# Reshaping a minibinder for a bacterial HPt domain

The surface this binder covers runs from the target's N-terminal loop across neighboring helices, mixing hydrophobic side chains with charged ones. The target is a bacterial HPt domain-containing protein, and the 86-residue minibinder meets it mainly through binder helices 2 and 4. Every structure and binding verdict here comes from computation, with nothing measured.

Target sequence: MEFSKEDMMEIMAVFKAESAENLAVLTDKMKEIEKNPTNPAAIELLHRTSHSMKGAARMLGLTPIEEIGRLLEDGFKAAKEGRPVLNANTIAIINEAVHSVGMLIEKLSTEGTMDGIDITAIQKKLEQFK

Starting binder: MSARETVKEILIEELNLDPDDEEEREFLELMLQLQKVPIDDLEESGKITREDFLEAFEYEFRTSPVFALAVEKAFRALDEIRRRKQ

The two are predicted to dock like this:
Amino acid sequence: MEFSKEDMMEIMAVFKAESAENLAVLTDKMKEIEKNPTNPAAIELLHRTSHSMKGAARMLGLTPIEEIGRLLEDGFKAAKEGRPVLNANTIAIINEAVHSVGMLIEKLSTEGTMDGIDITAIQKKLEQFK
Amino acid sequence: MSARETVKEILIEELNLDPDDEEEREFLELMLQLQKVPIDDLEESGKITREDFLEAFEYEFRTSPVFALAVEKAFRALDEIRRRKQ
Repeated sequence: MEFSKEDMMEIMAVFKAESAENLAVLTDKMKEIEKNPTNPAAIELLHRTSHSMKGAARMLGLTPIEEIGRLLEDGFKAAKEGRPVLNANTIAIINEAVHSVGMLIEKLSTEGTMDGIDITAIQKKLEQFK
Repeated sequence: MSARETVKEILIEELNLDPDDEEEREFLELMLQLQKVPIDDLEESGKITREDFLEAFEYEFRTSPVFALAVEKAFRALDEIRRRKQ
């Protein structure tokens, strides 16, 4: 069984709105991390938001977004556990990853596909965030 | 038994699904796809009971609008399948 075309359009509209909110939270909290990279409340929210973004993408089979979400979730979990994974280099990588997800969602919204955006480079950079 | 197999059995029992009916099998697979996050959470915790699944499902349903919408549409589709068979 697959969702109807109309139902899938509705689900994708809600996903886009939910993702825009999640990206806004990630962007905003990364500004706090730049000032205080050990802020436990900011790290907790970054971790939960990454988890939610991964989950929504996984449910819908949106593999590139799921992969970036997973890598962000893993890194923020490590930060939450006290590992010193947040520094100027990894903060820049995280901000690039958030931007990449935004581009993926925009392409999906306007073209119906994420094809043509290669996430290999940002995936490799995110390996440093562990 | 894996968390996925446990959730599959719960869904078959709770919804009285017929695994020999192609449309109800397809619904079961759709529900398992939608619940990958609650299933993964149960697998990681190692606590795979009916109550654990219902708690994880309820949490996701309350906290993810896209999950709640997708699940509601899936249940509506099952109701339509069964109405056609009556």

Each design makes one or more swaps in the parent, the best binder so far, and is compared with it.

## E26T/V66I/A70Q

How would binding shift if the binder took on E26T/V66I/A70Q?

Prediction: It would likely weaken sharply.

In the parent, binder E26 hydrogen-bonds to the backbone of target M1, V66 sits against target F15, E18 and M59, and A70 meets target F3 and M59. The new design cannot be placed reliably on the target. Larger residues at 66 and 70 may crowd the interface, but no single swap can be blamed.

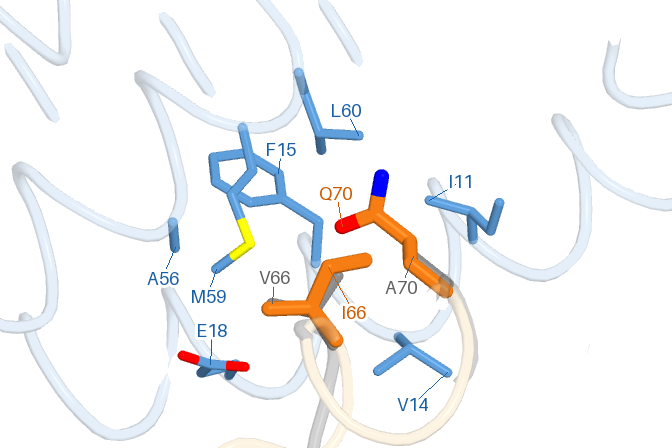
V66I and A70Q near target F15, E18 and M59, with old side chains gray, new ones orange and target residues blue. These views use one predicted model apiece and draw its polar contacts as dashes; the text goes by what most predictions agree on, which may be fewer bonds.

## A77I

What is the effect of A77I on binding?

Prediction: Positive.

On binder helix 4, alanine reaches only target M1, while isoleucine also reaches F3, probably filling spare hydrophobic space. Elsewhere, binder D41 and S64 gain hydrogen bonds to target H51 and E18, respectively. This design becomes the parent.

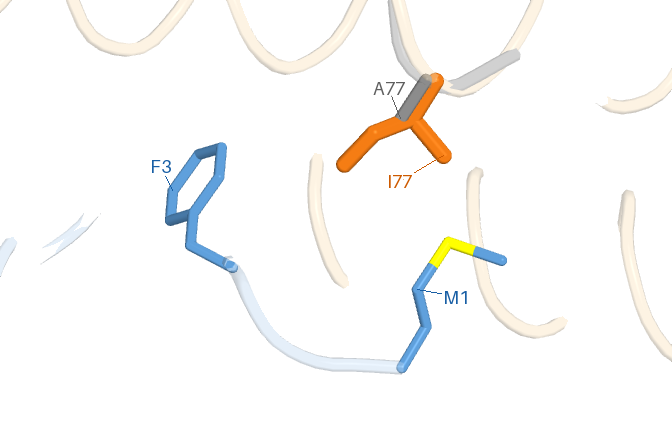
A77I beside target M1 and F3.

## F67L

Does F67L weaken or strengthen binding?

Prediction: It weakens it.

Both side chains rest against target M59 from helix 4, and binder E60 replaces D41 as the partner of target H51. These contacts leave the drop unexplained, though the larger aromatic ring may support M59 better. F67 stays.

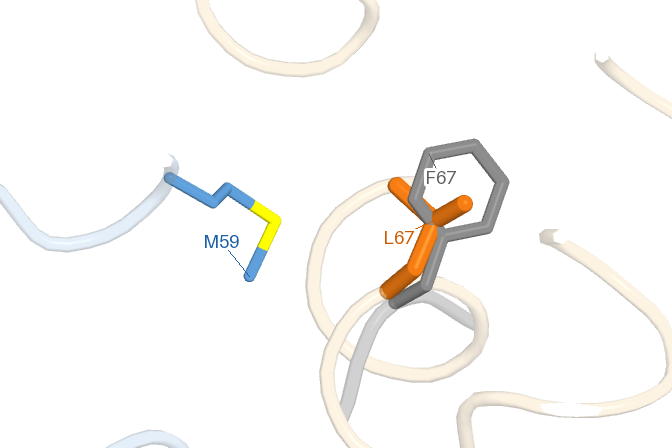
F67L beside target M59.

## E23L

True or false: compared with the parent, E23L changes binding very little.

Prediction: True.

Whether glutamate or leucine, this helix 2 residue only grazes target M1. It seems too peripheral for the extra hydrophobicity to matter, and the parent stands.

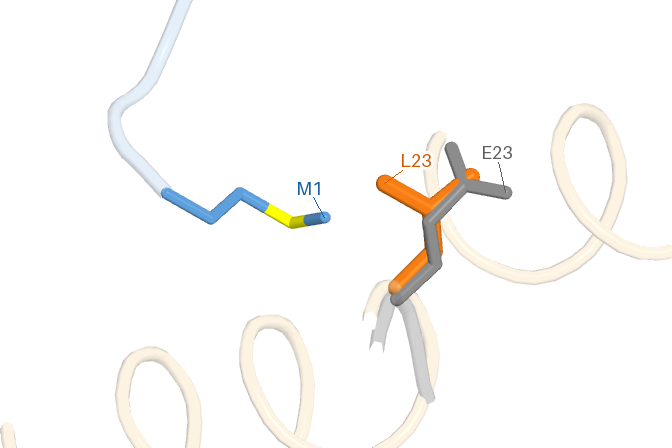
E23L near target M1.

## L69Y

True or false: with L69Y, the binder no longer binds as well as the parent.

Prediction: False; it binds about as well.

Tyrosine keeps leucine's contacts from helix 4 to target E10, I11 and V14 and adds a hydrogen bond to E10. Other contacts shuffle, and binder D41 and S64 lose their hydrogen bonds, so gains and losses may cancel. L69 stays.

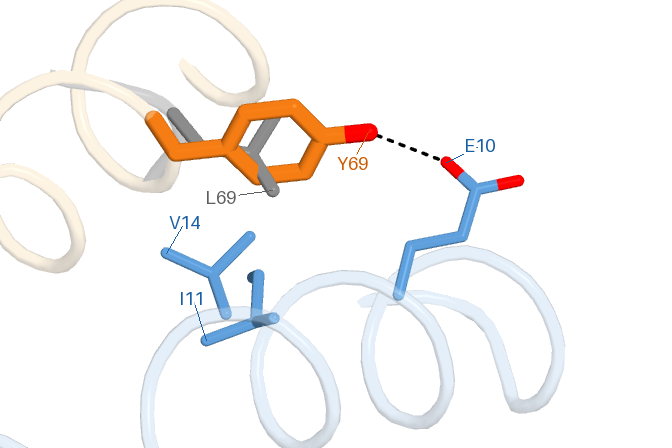
L69Y beside target E10, I11 and V14.

## F27L/Q35N/V66T

Does F27L/Q35N/V66T strengthen the binder's hold on the target?

Prediction: Yes, it strengthens binding.

On helix 2, position 27 still touches target M1, and position 35 has no lasting contact either way. On helix 4, threonine keeps valine's contacts with target F15 and M59 and its backbone bond to E18. It also reaches L60 and adds hydrogen bonds to E18 and the F15 backbone.

A hydroxyl on a valine-sized side chain plausibly suits this partly polar spot, though the swaps are not tested separately. All three carry forward, despite the loss of binder D41's bond to target H51.

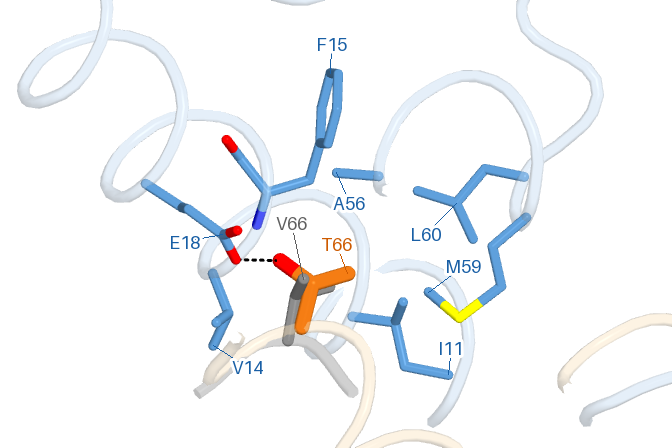
V66T among target F15, E18, M59 and L60.

## L34I/V37T/T66D

How would binding shift with L34I/V37T/T66D?

Prediction: It would likely become much weaker.

The parent's L34 lies against target F3 and M59, its V37 against G55 and R58, and its T66 bonds to F15 and E18. No dependable bound arrangement emerges after the swaps. Aspartate beside the negative target E18 is a reasonable suspect, but the other two could contribute. None is kept.

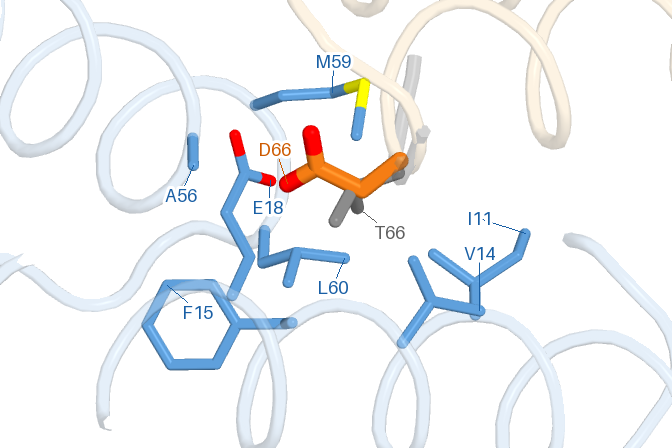
T66D near target F15, E18 and M59.

## L30M

What does L30M do to binding?

Prediction: Neutral.

From helix 2, leucine contacts target F3, while the longer methionine also reaches M1 and E2. Both offer F3 a nonpolar partner, which may be what counts. L30 stays.

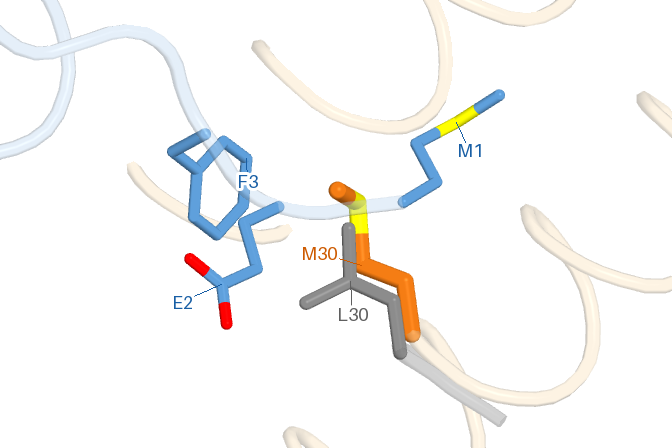
L30M beside target M1, E2 and F3.

## K73Y

Does K73Y weaken or strengthen binding?

Prediction: Neither; it holds steady.

Lysine on helix 4 lies along target F3, D7, E10 and I11, forming salt bridges with both acids. Tyrosine touches the same residues and hydrogen-bonds to E10, so the salt bridges appear replaceable. The parent keeps K73.

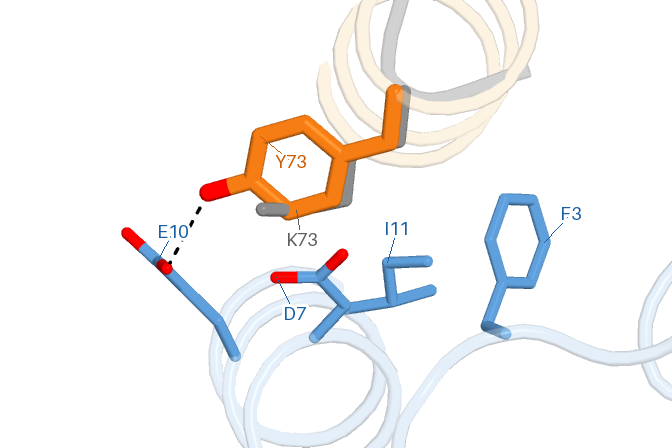
K73Y beside target F3, D7, E10 and I11.

## P65K

True or false: P65K makes little difference to binding.

Prediction: True.

Proline, at the start of helix 4, leans on target E18. Lysine bonds to E18 through its backbone and forms a salt bridge with target E21. However, binder S64 loses its bond to E18 and T66 its bond to the target F15 backbone, possibly an even trade. P65 stays.

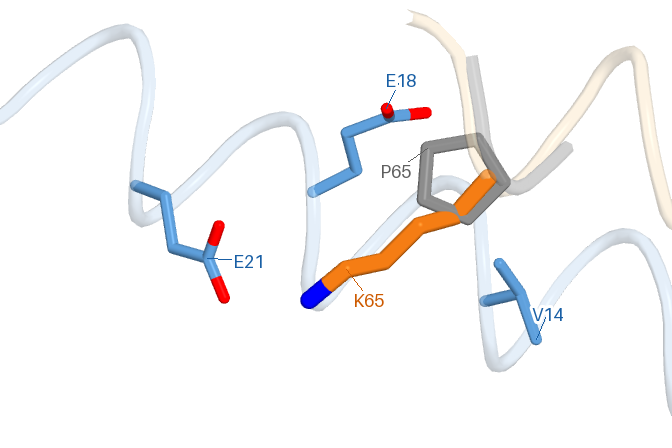
P65K near target V14, E18 and E21.

## A74R

True or false: with A74R, the binder no longer matches the parent's binding.

Prediction: True, it binds far less well.

Arginine keeps alanine's contact from helix 4 to target F3 and adds a hydrogen bond to the M1 backbone. Other binder residues gain contact with M1, but L30, L34 and A70 all lose F3. The bulky, charged side chain probably pushes that ring out of its hydrophobic seat. A74 stays.

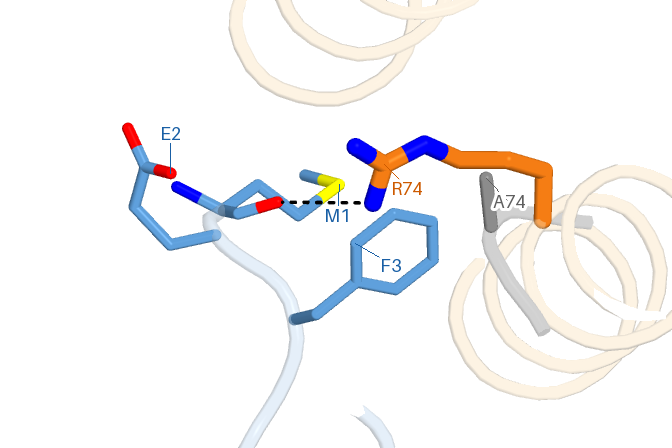
A74R beside target M1, E2 and F3.

## L30Q

Does L30Q tighten the binder's grip?

Prediction: No, binding gets much weaker.

Glutamine still touches target F3, while binder L27 loses target M1 and E26 gains a bond to its backbone. Since the similarly long methionine is tolerated here, the likely problem is a polar amide against the phenyl ring. L30 stays.

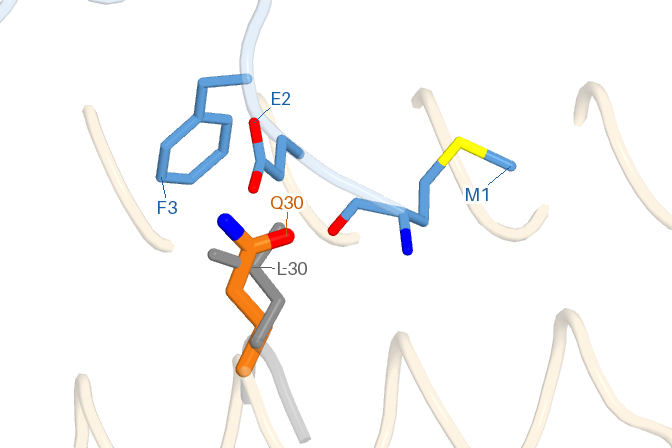
L30Q beside target M1, E2 and F3.

## S64Y/P65D/L69H

How would binding shift if the binder took on S64Y/P65D/L69H?

Prediction: It would probably weaken a great deal.

The binder settles into a different position. Loop residue 64 trades its bond to target E18 for contact with G55, D65 loses proline's contact with E18, and H69 leaves target E10, I11 and V14. Binder T66 also lets go of target F15. The damage cannot be assigned to one swap, and the parent stands.

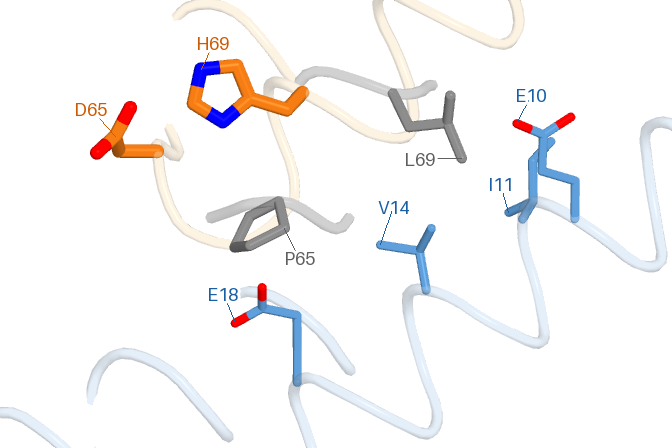
L69H and P65D near target E10, I11, V14 and E18.

## V37Q

What is the effect of V37Q on binding?

Prediction: Positive.

Valine on helix 2 touches target G55 and R58. Glutamine keeps G55 and extends to hydrogen-bond with K54 and with both the side chain and backbone of H51. Binder D41 regains its bond to H51, and Q33 adds one to the target R58 backbone. A long, neutral amide seems well matched to this polar patch, and the design becomes the parent.

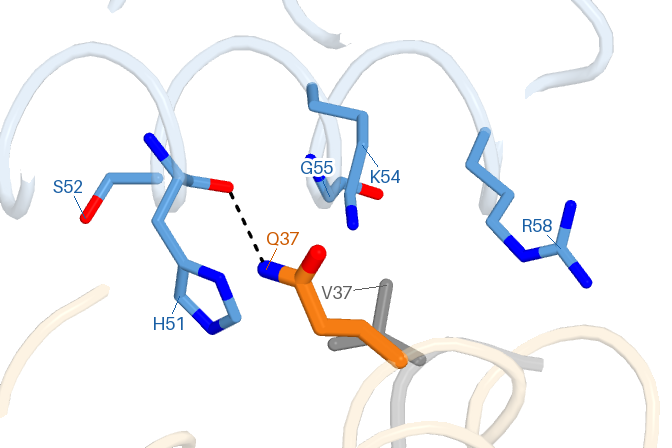
V37Q beside target H51, K54, G55 and R58.

## Q33N

Does Q33N weaken or strengthen binding?

Prediction: Neither; it stays about level.

Glutamine on helix 2 bonds to the backbones of target R58 and M59. The shorter asparagine only brushes M59, while binder A70 gains contact with it. Those bonds appear dispensable, but with no gain, Q33 stays.

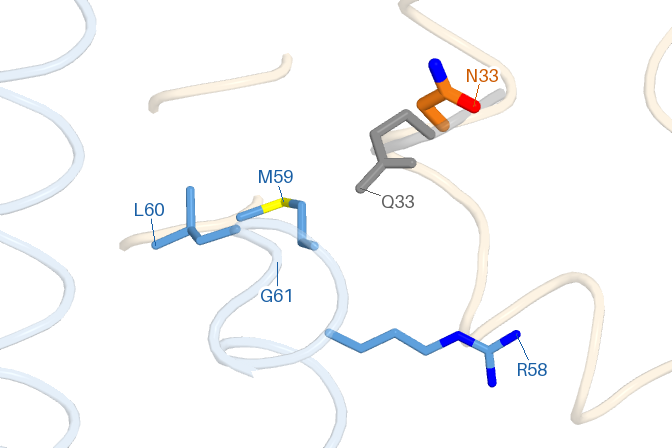
Q33N near target R58 and M59.

## E9Q

True or false: E9Q changes binding very little.

Prediction: True.

This helix 1 position makes no lasting target contact with either residue, so its charge probably has little influence. The swap is dropped.

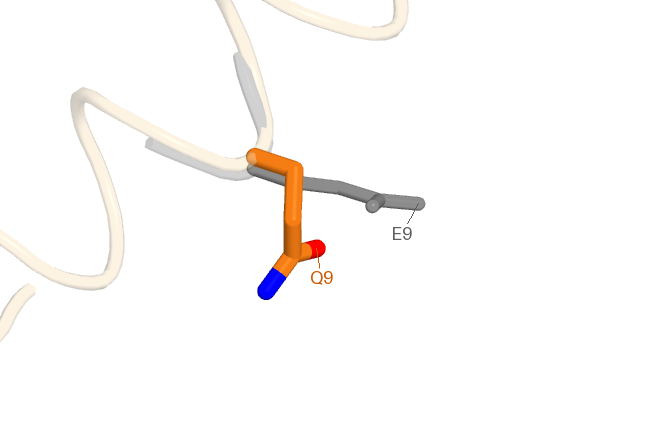
E9Q, with no target residue close enough to draw.

## S2T

True or false: with S2T, the binder binds less well than the parent.

Prediction: False; it binds about as well.

Neither serine nor threonine in the binder's N-terminal loop engages the target consistently. The parent is unchanged.

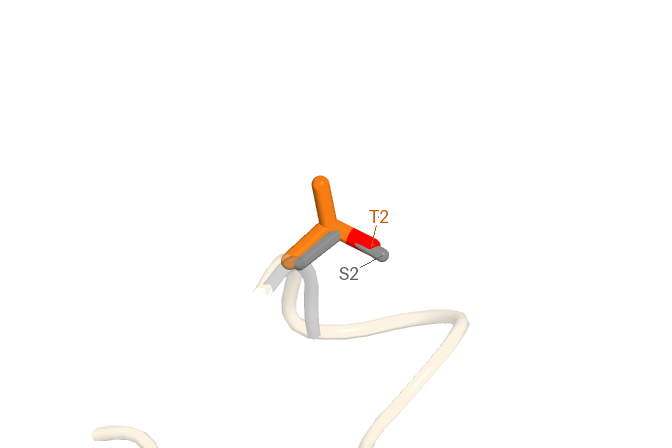
S2T, with no target residue near enough to show.

## The resulting binder

The best design overall carries F27L/Q35N/V37Q/V66T/A77I. It is predicted to bind far better than the starting binder, with a confidently modelled interface.

Final binder: MSARETVKEILIEELNLDPDDEEERELLELMLQLNKQPIDDLEESGKITREDFLEAFEYEFRTSPTFALAVEKAFRILDEIRRRKQ

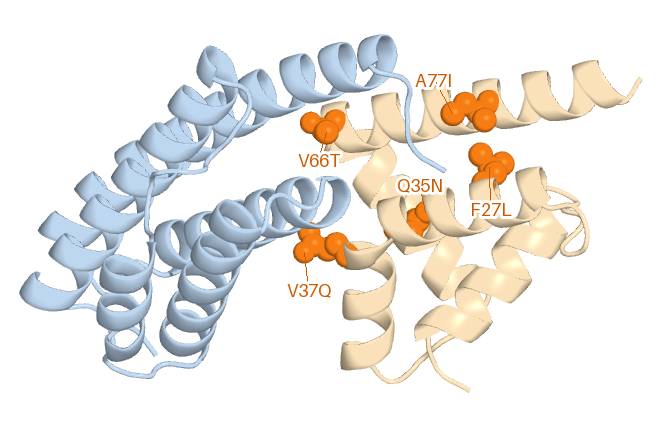
The final complex, with the target pale blue, the binder pale orange and side chains that differ from the start as orange spheres.

## What this target wants

The predictions favor a close hydrophobic fit around target M1, F3 and M59. That means leucine or methionine at binder position 30, isoleucine at 77, a small residue at 74 and phenylalanine over leucine at 67. Binder L34 and A70 complete the seat for F3, though they are only changed in combination with other swaps.

Around that core, the predictions favor neutral hydrogen-bonding side chains: glutamine at 37 for target H51 and K54 and, less certainly, threonine at 66 for F15 and E18. Leucine or tyrosine at 69 and lysine or tyrosine at 73 cover the target's E10 and I11 about equally well.

Avoid a polar amide or a bulky charge beside target F3, and be cautious about changing binder positions 64–66, since several combined swaps involving them are predicted to be very costly. An added hydrogen bond or salt bridge does not by itself promise better predicted binding, especially when it displaces existing contacts.